# Shaping a Minibinder for an AP2/ERF Domain Protein

A protein surface that mixes exposed hydrophobic side chains with charges of both signs poses a double problem: a binder must cover the greasy groups while giving nearby charges a partner or access to water. The site considered here, on an AP2/ERF domain-containing protein from Sphingomonadales, set phenylalanine and methionine among arginines and aspartates. All structures and binding outcomes described below came from prediction, and none was measured.

Target sequence: MKIPAGYTIRFPSEGGPPGQHGSVAFNGRHWKMFNKVDAQARAQLEAAMKTWCRFGPMDMPDSKFKFEGRHRKGGKNIRIDTFKGWQVRFYGTTIEVNRKAVFLITEADLAKKQDAAMKTKLDNAVEVASMQIKKAEE

Starting minibinder, 71 residues: METELERENRIERRFRKVMKRVVRRLRRREGPDLPSSDFNGEAMLERYRKEVIEEADEEEYEEFLEAGLLQ

Structure prediction before any mutation:
Amino acid sequence: MKIPAGYTIRFPSEGGPPGQHGSVAFNGRHWKMFNKVDAQARAQLEAAMKTWCRFGPMDMPDSKFKFEGRHRKGGKNIRIDTFKGWQVRFYGTTIEVNRKAVFLITEADLAKKQDAAMKTKLDNAVEVASMQIKKAEE
Amino acid sequence: METELERENRIERRFRKVMKRVVRRLRRREGPDLPSSDFNGEAMLERYRKEVIEEADEEEYEEFLEAGLLQ
Repeated sequence: MKIPAGYTIRFPSEGGPPGQHGSVAFNGRHWKMFNKVDAQARAQLEAAMKTWCRFGPMDMPDSKFKFEGRHRKGGKNIRIDTFKGWQVRFYGTTIEVNRKAVFLITEADLAKKQDAAMKTKLDNAVEVASMQIKKAEE
Repeated sequence: METELERENRIERRFRKVMKRVVRRLRRREGPDLPSSDFNGEAMLERYRKEVIEEADEEEYEEFLEAGLLQ
């Protein structure tokens, strides 16, 4: 697979420690949303994403990185996970590029409030993931 | 009634919680010498299967085994 068009690796940071596990990539829209997140929540999310890049998902408690299930879409089983900081969630899926993990951010919830709103965000995260995985396979 | 996919997700979610407990304990002990987890934790499980089995309770062990998560 390859990183799909429109995505840019944002973690690990340029000039920072290399990520032995992998990297986190955002499209332009979700990167703008990330930069608008409250500073405290953004710091927690950044720390979580850097930990994931360095050590991978199993080093992370569910309060920071949580498995949101596998979902059937477009003839694929798509794993969705979420990075968490305060009431903010960034959903995505992991692909493999050059034997390393790349986490593609596919949806954001800047103010988690209810389970119903979370289901809608999860459904969209899955749909975007299906489209980006297809692009990554091209 | 729980669908097959819902059941599989529940079991995998529990498995990942067990794995996270094991990996965090090992990381505190071994520090940077412990390798990073892989895409699904499969390489970590292959190395530390015994620790995962010891961490799981009896019901979890049976569910993980039946789901093929312990290989």

In the starting model, the binder's first helix ran from target Arg70 and Phe67, past Met58, to Asp59 and Phe55. The loop after that helix also reached target Phe55. Each new design was made from the best one so far, called the incumbent, and compared with it.

## The loop and the early turns of helix 1

The first design carried P32D, replacing a loop proline that had no steady contact with the target. The replacement was computed to be favorable, and this design became the incumbent. Binder Asp32 formed a salt bridge with target Arg54, so the gain plausibly came from pairing a charge that proline could not.

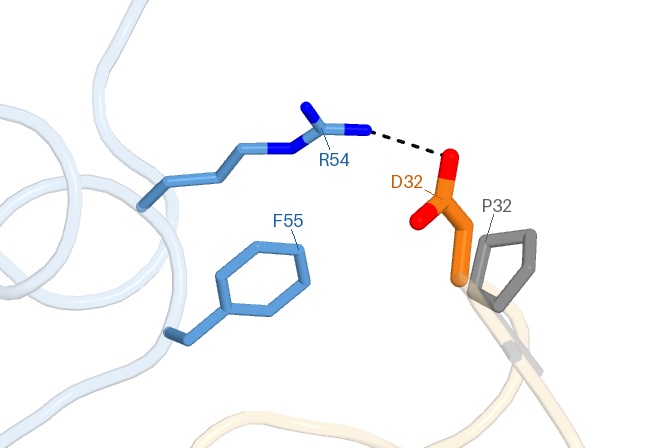
P32D near target Arg54 and Phe55, with the old side chain in gray, the new one in orange and target residues in blue. The close-ups each come from a single predicted structure, whose polar contacts are dashed; some don't hold up in repeat predictions, and the text doesn't count them.

E12Q altered a helix 1 glutamate that lay against target Phe67 and formed a salt bridge with target Arg70. Predicted binding was far weaker, and Glu12 stayed. The variant could not be placed reliably on the target. Because glutamine keeps nearly the same shape without the charge, loss of the salt bridge was the likely cause.

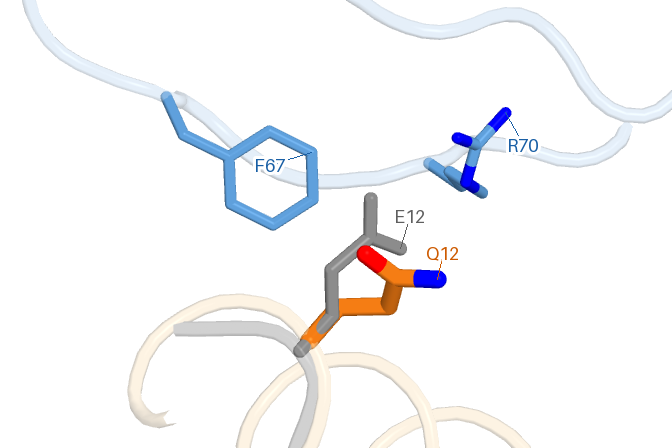
E12Q, overlaid on the earlier design's pose, with target Phe67 and Arg70.

The next design combined S36A and Q71S. Binder Ser36, in the loop, touched target His21 and Phe55, whereas the terminal Gln71 had no lasting partner. This design scored above the incumbent, and both replacements were carried forward. Ala36 kept the serine's contacts and added target Gln20. The backbone of binder Ser37 gained hydrogen bonds to target His21 and Phe55, and binder Asn9 gained packing against target Arg70. A small nonpolar residue may have seated the loop better, although the two replacements were never separated.

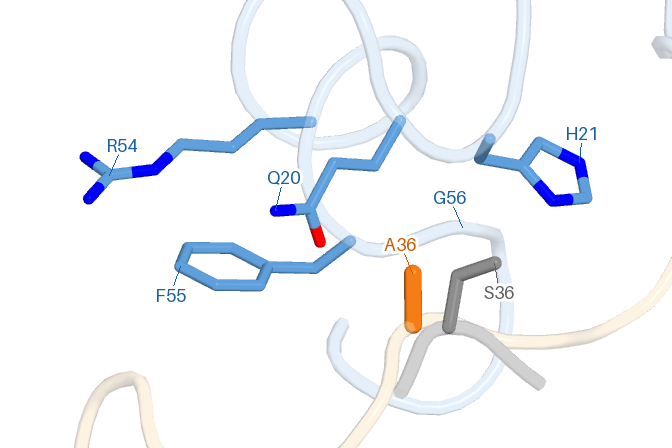
S36A among target Gln20, His21, Arg54, Phe55 and Gly56.

S37I changed the neighboring serine, which touched target Gly56 besides hydrogen bonding to His21 and Phe55. Predicted binding was essentially unchanged, so the incumbent remained. Ile37 rested on target Met58 instead. Binder Asp38 gained contact with target Pro57 and a salt bridge to Arg79, while binder Phe39 left target Glu96 and Ala101 and made a backbone hydrogen bond to Arg79. The loop apparently traded one set of interactions for another of similar worth.

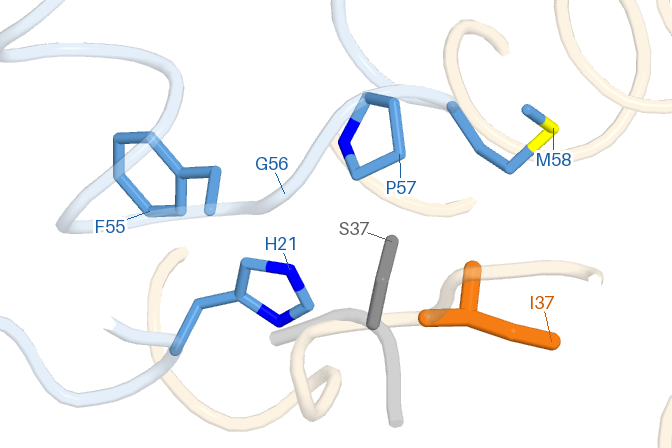
S37I with target His21 and the stretch from Phe55 to Met58.

## The face of helix 1 and its flanks

L5Y and K20R were introduced together. Binder Leu5 leaned on target Arg70. Binder Lys20 lay across target Met58 and Met60, hydrogen bonded to the backbones of Met60 and Phe65, and paired with Asp62. The design was expected to be a much weaker binder and was dropped. No dependable arrangement of the complex emerged. Arginine's broad guanidinium group may have fitted poorly where lysine's compact tip had sat, but the tyrosine could also have contributed.

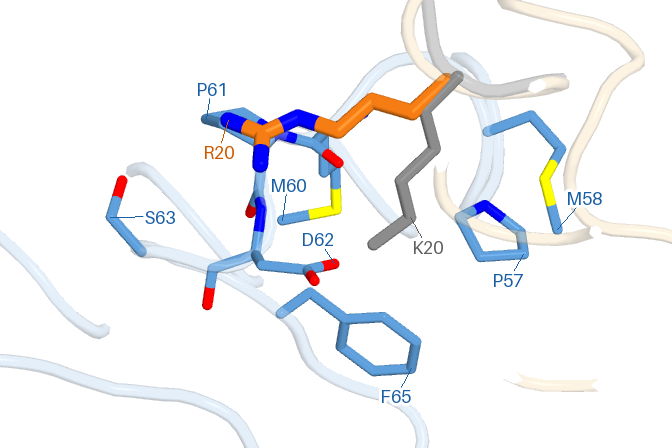
K20R, superimposed on the earlier design's pose, near target Met58, Met60, Asp62 and Phe65.

K20L then changed that lysine alone, with its packing, hydrogen bonds and salt bridge. The replacement was predicted to diminish binding sharply, and Lys20 was retained. The binder no longer had a well-defined position. Leucine offers hydrocarbon to the methionines but cannot donate side-chain hydrogen bonds or balance target Asp62, which suggested that lysine's charged tip mattered.

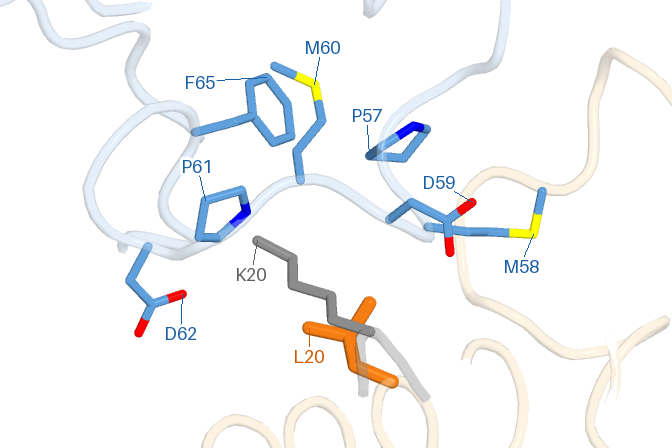
K20L beside target Met58, Met60, Asp62 and Phe65.

With L5Q, a polar amide took the place of the leucine that touched target Arg70. The design scored about level with the incumbent and was not adopted. Gln5 hydrogen bonded to the backbone of Arg70, and packing against that arginine was gained by binder Glu12 and lost by binder Asn9. Position 5 therefore seemed not to require leucine.

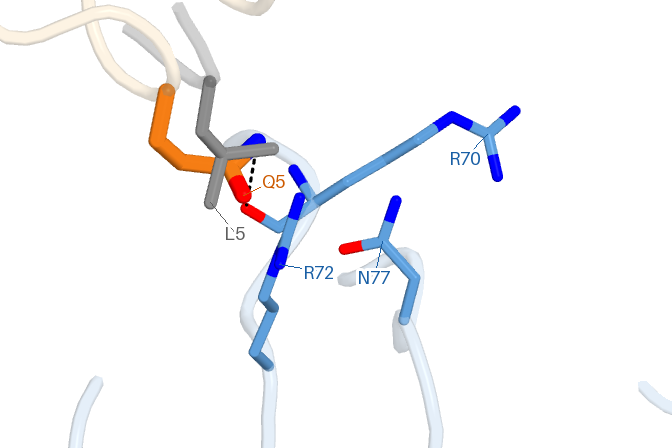
L5Q near target Arg70, Arg72 and Asn77.

Another design paired R13E in helix 1 with F39G in the loop. Binder Arg13 had touched target Phe67, and binder Phe39 had covered target Thr94, Ile95, Glu96 and Ala101. The pair was computed to be roughly neutral, leaving the incumbent in place. Glu13 kept the Phe67 contact and formed a salt bridge with target Lys66, though it also approached the like-charged Asp62. Gly39 only grazed target His21. Either the aromatic contacts were worth little or the two replacements offset each other.

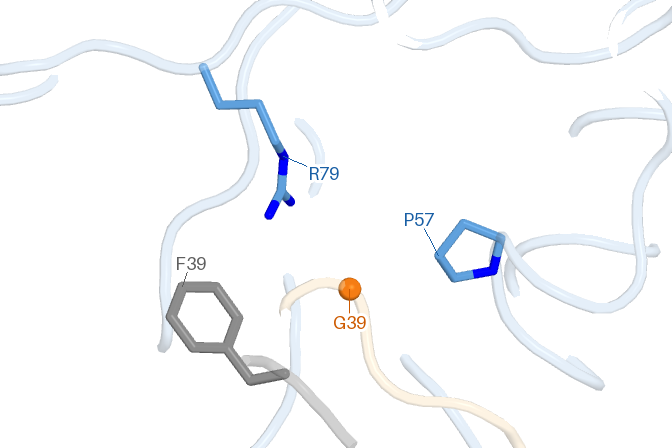
F39G, with the old binder overlaid on the new pose, near target Pro57 and Arg79.

V23Y and R24F placed aromatic rings at adjacent helix positions. Binder Val23 had sat against target Met58 and Asp59, and binder Arg24 against Asp59. This design scored far below the incumbent and was discarded. It yielded no trustworthy bound structure. The rings may have crowded the surface, or removing a positive charge beside Asp59 may have been costly; their effects could not be told apart.

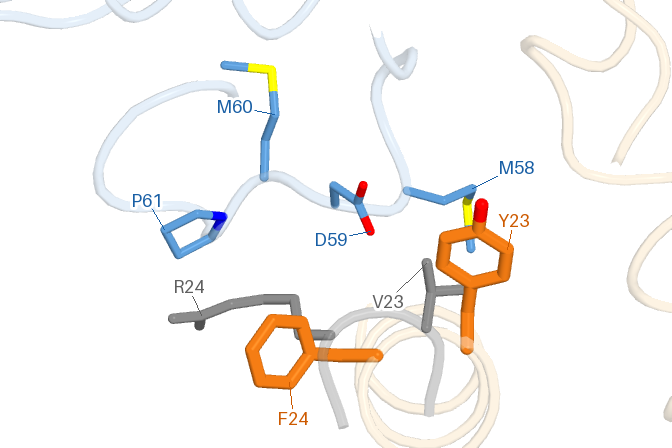
V23Y and R24F opposite target Met58, Asp59, Met60 and Pro61.

N9Q lengthened a helix 1 asparagine that touched target Gly69 and Arg70 and hydrogen bonded to the latter's backbone. The replacement was computed to be strongly unfavorable, so Asn9 stayed. The prediction left the binder's placement uncertain. A hydrogen bond to backbone demands precise geometry, and one extra methylene probably carried the amide past its partner.

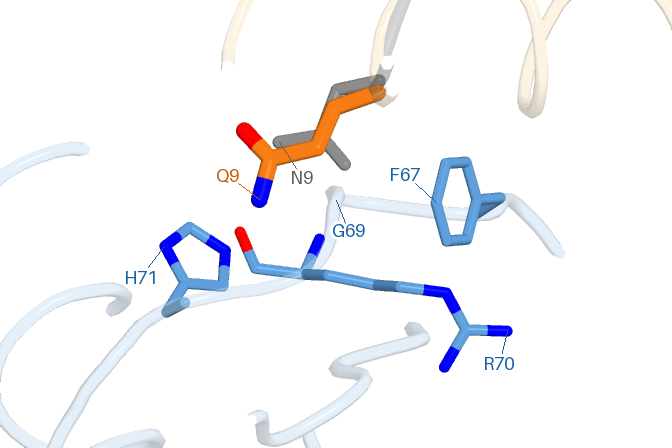
N9Q, set on the earlier design's pose, with target Phe67, Gly69, Arg70 and His71.

## Around target Phe55

R27Q and A36E both involved neighbors of target Phe55. Binder Arg27, late in helix 1, also formed a salt bridge with target Asp59, while binder Ala36 also touched target Gln20 and His21. Predicted binding was much weaker, and neither replacement was kept. With no reliable complex to inspect, a lost ion pair and a bulky charge in a snug loop position were both plausible causes.

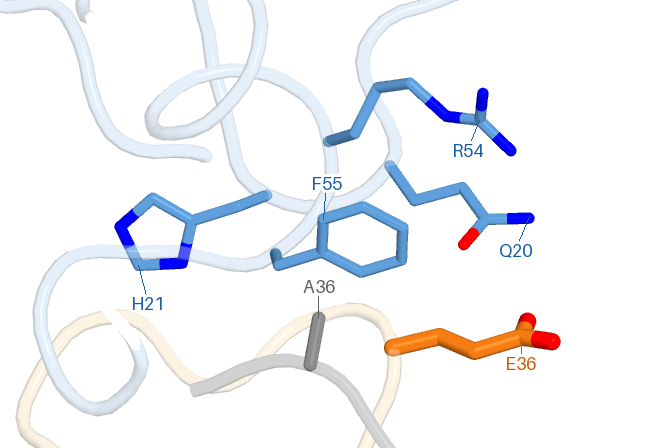
A36E among target Gln20, His21, Arg54 and Phe55.

R27V changed only the arginine that spanned target Phe55 and Asp59. The result was expected to be a far weaker binder, and the incumbent stood. The model settled on no convincing binding mode. Valine is short, uncharged and less suited to a helix. Both designs lacking Arg27 were consistent with a need for its reach and positive charge.

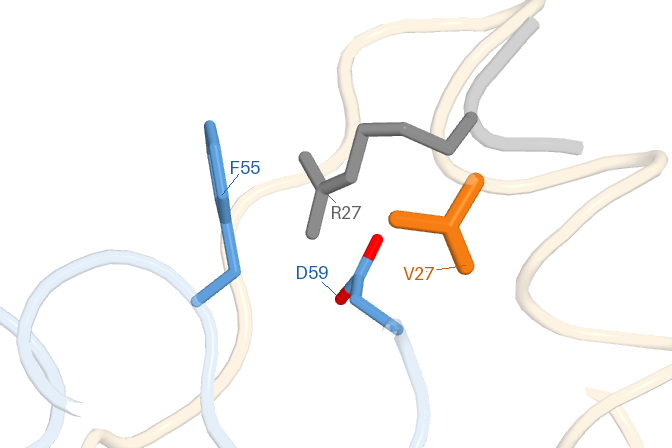
R27V, overlaid on the earlier design's pose, beside target Phe55 and Asp59.

## Helix 2, the loop and the middle of helix 1

A43E replaced a helix 2 alanine that made no persistent target contact. It was predicted to boost binding, and the design became the incumbent. Glu43 made no persistent contact either, so the interface contacts did not explain the gain.

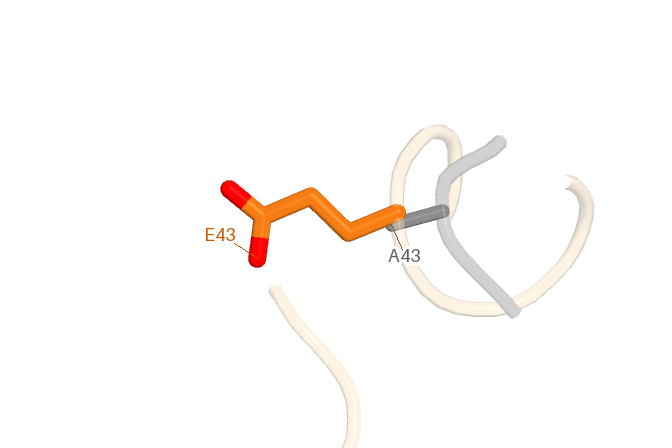
A43E, with no target residue close enough to be drawn.

E12M returned to the binder glutamate that met target Phe67 and Arg70. The design scored well below the incumbent, by a wide margin, and was set aside. Its position on the target was unresolved. Methionine could in principle pack against the ring, but like glutamine it lacks a negative charge, which strengthened the case for the salt bridge.

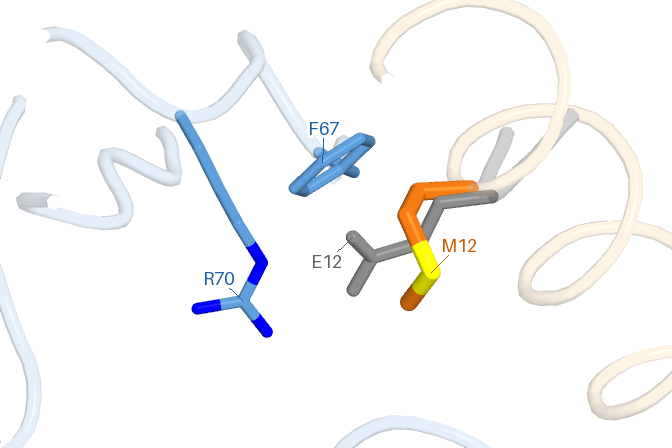
E12M, superimposed on the earlier design's pose, with target Phe67 and Arg70.

D38A trimmed a loop aspartate that only brushed target His21. The replacement was computed to be highly unfavorable, and Asp38 was retained. Ala38 had no steady partner. Elsewhere, binder Asp32 lost its salt bridge to target Arg54, and binder Arg24 lost contact with target Asp59 and Pro61. Binder Arg16 gained a salt bridge to target Asp81, and binder Ala36 reached target Arg54. These scattered shifts suggested that Asp38 had helped to organize the loop.

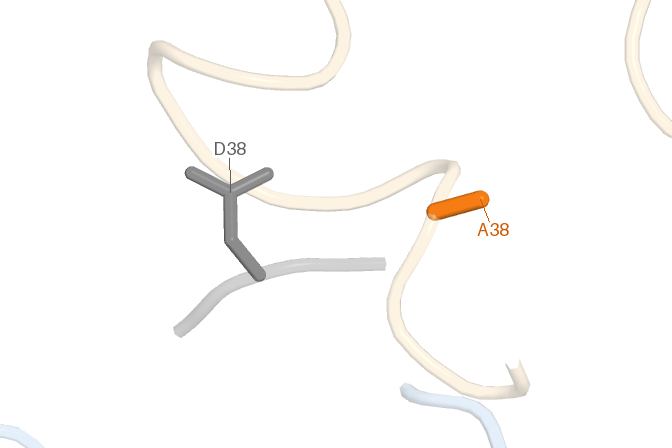
D38A, with the old binder overlaid on the new pose and no target residue near enough to be drawn.

M19Q and D32E altered a helix 1 methionine that rested on target Met58 and the loop aspartate paired with target Arg54. Together they were predicted to diminish binding greatly, and both were rejected. No credible docked structure resulted. Glutamine may have weakened a hydrophobic contact, or the longer acid may have misaligned the salt bridge, but neither was tested alone.

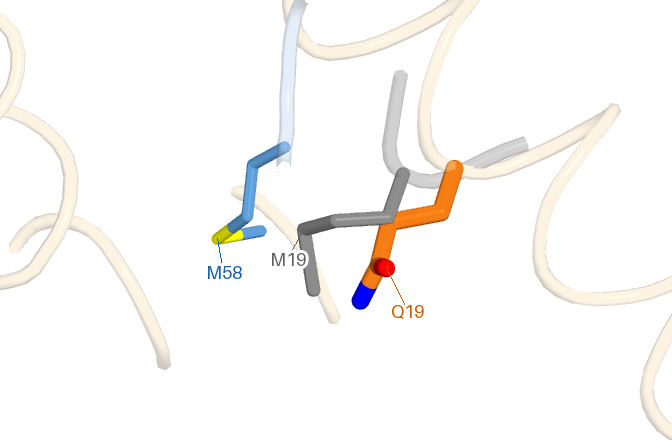
M19Q beside target Met58.

## The interface as a whole

The best design carried P32D, S36A, A43E and Q71S. Its predicted binding was far stronger than that of the starting minibinder, and its interface was modelled with confidence.

Final sequence: METELERENRIERRFRKVMKRVVRRLRRREGDDLPASDFNGEEMLERYRKEVIEEADEEEYEEFLEAGLLS

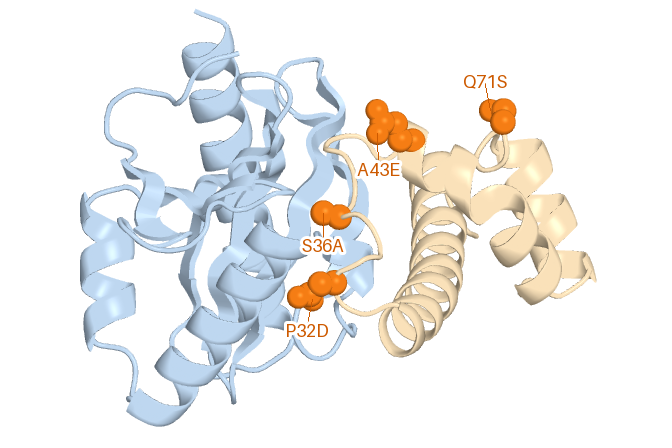
The final complex, with the target in pale blue, the binder in pale orange and the side chains changed by P32D, S36A, A43E and Q71S as orange spheres.

The predictions favored a helix with precisely matched polar groups: an acid at binder position 12 for target Arg70, lysine at 20 for target Asp62 and the nearby backbone, arginine at 27 for target Asp59 and Phe55, and a short amide at 9 for the backbone of target Arg70. Binder Met19, Val23 and Met44 supplied nonpolar cover for target Met58. In the loop, the favored design had aspartate at 32 facing target Arg54, alanine at 36 against target Phe55, and aspartate at 38 despite its scant contact. Glutamate at 43 was also preferred, for unexplained reasons.

Binder positions 5 and 37, and 13 and 39 as a pair, tolerated the replacements tried. The predictions argued against removing the charges at 12, 20, 27 or 38, lengthening the amide at 9, and placing aromatic rings at both 23 and 24.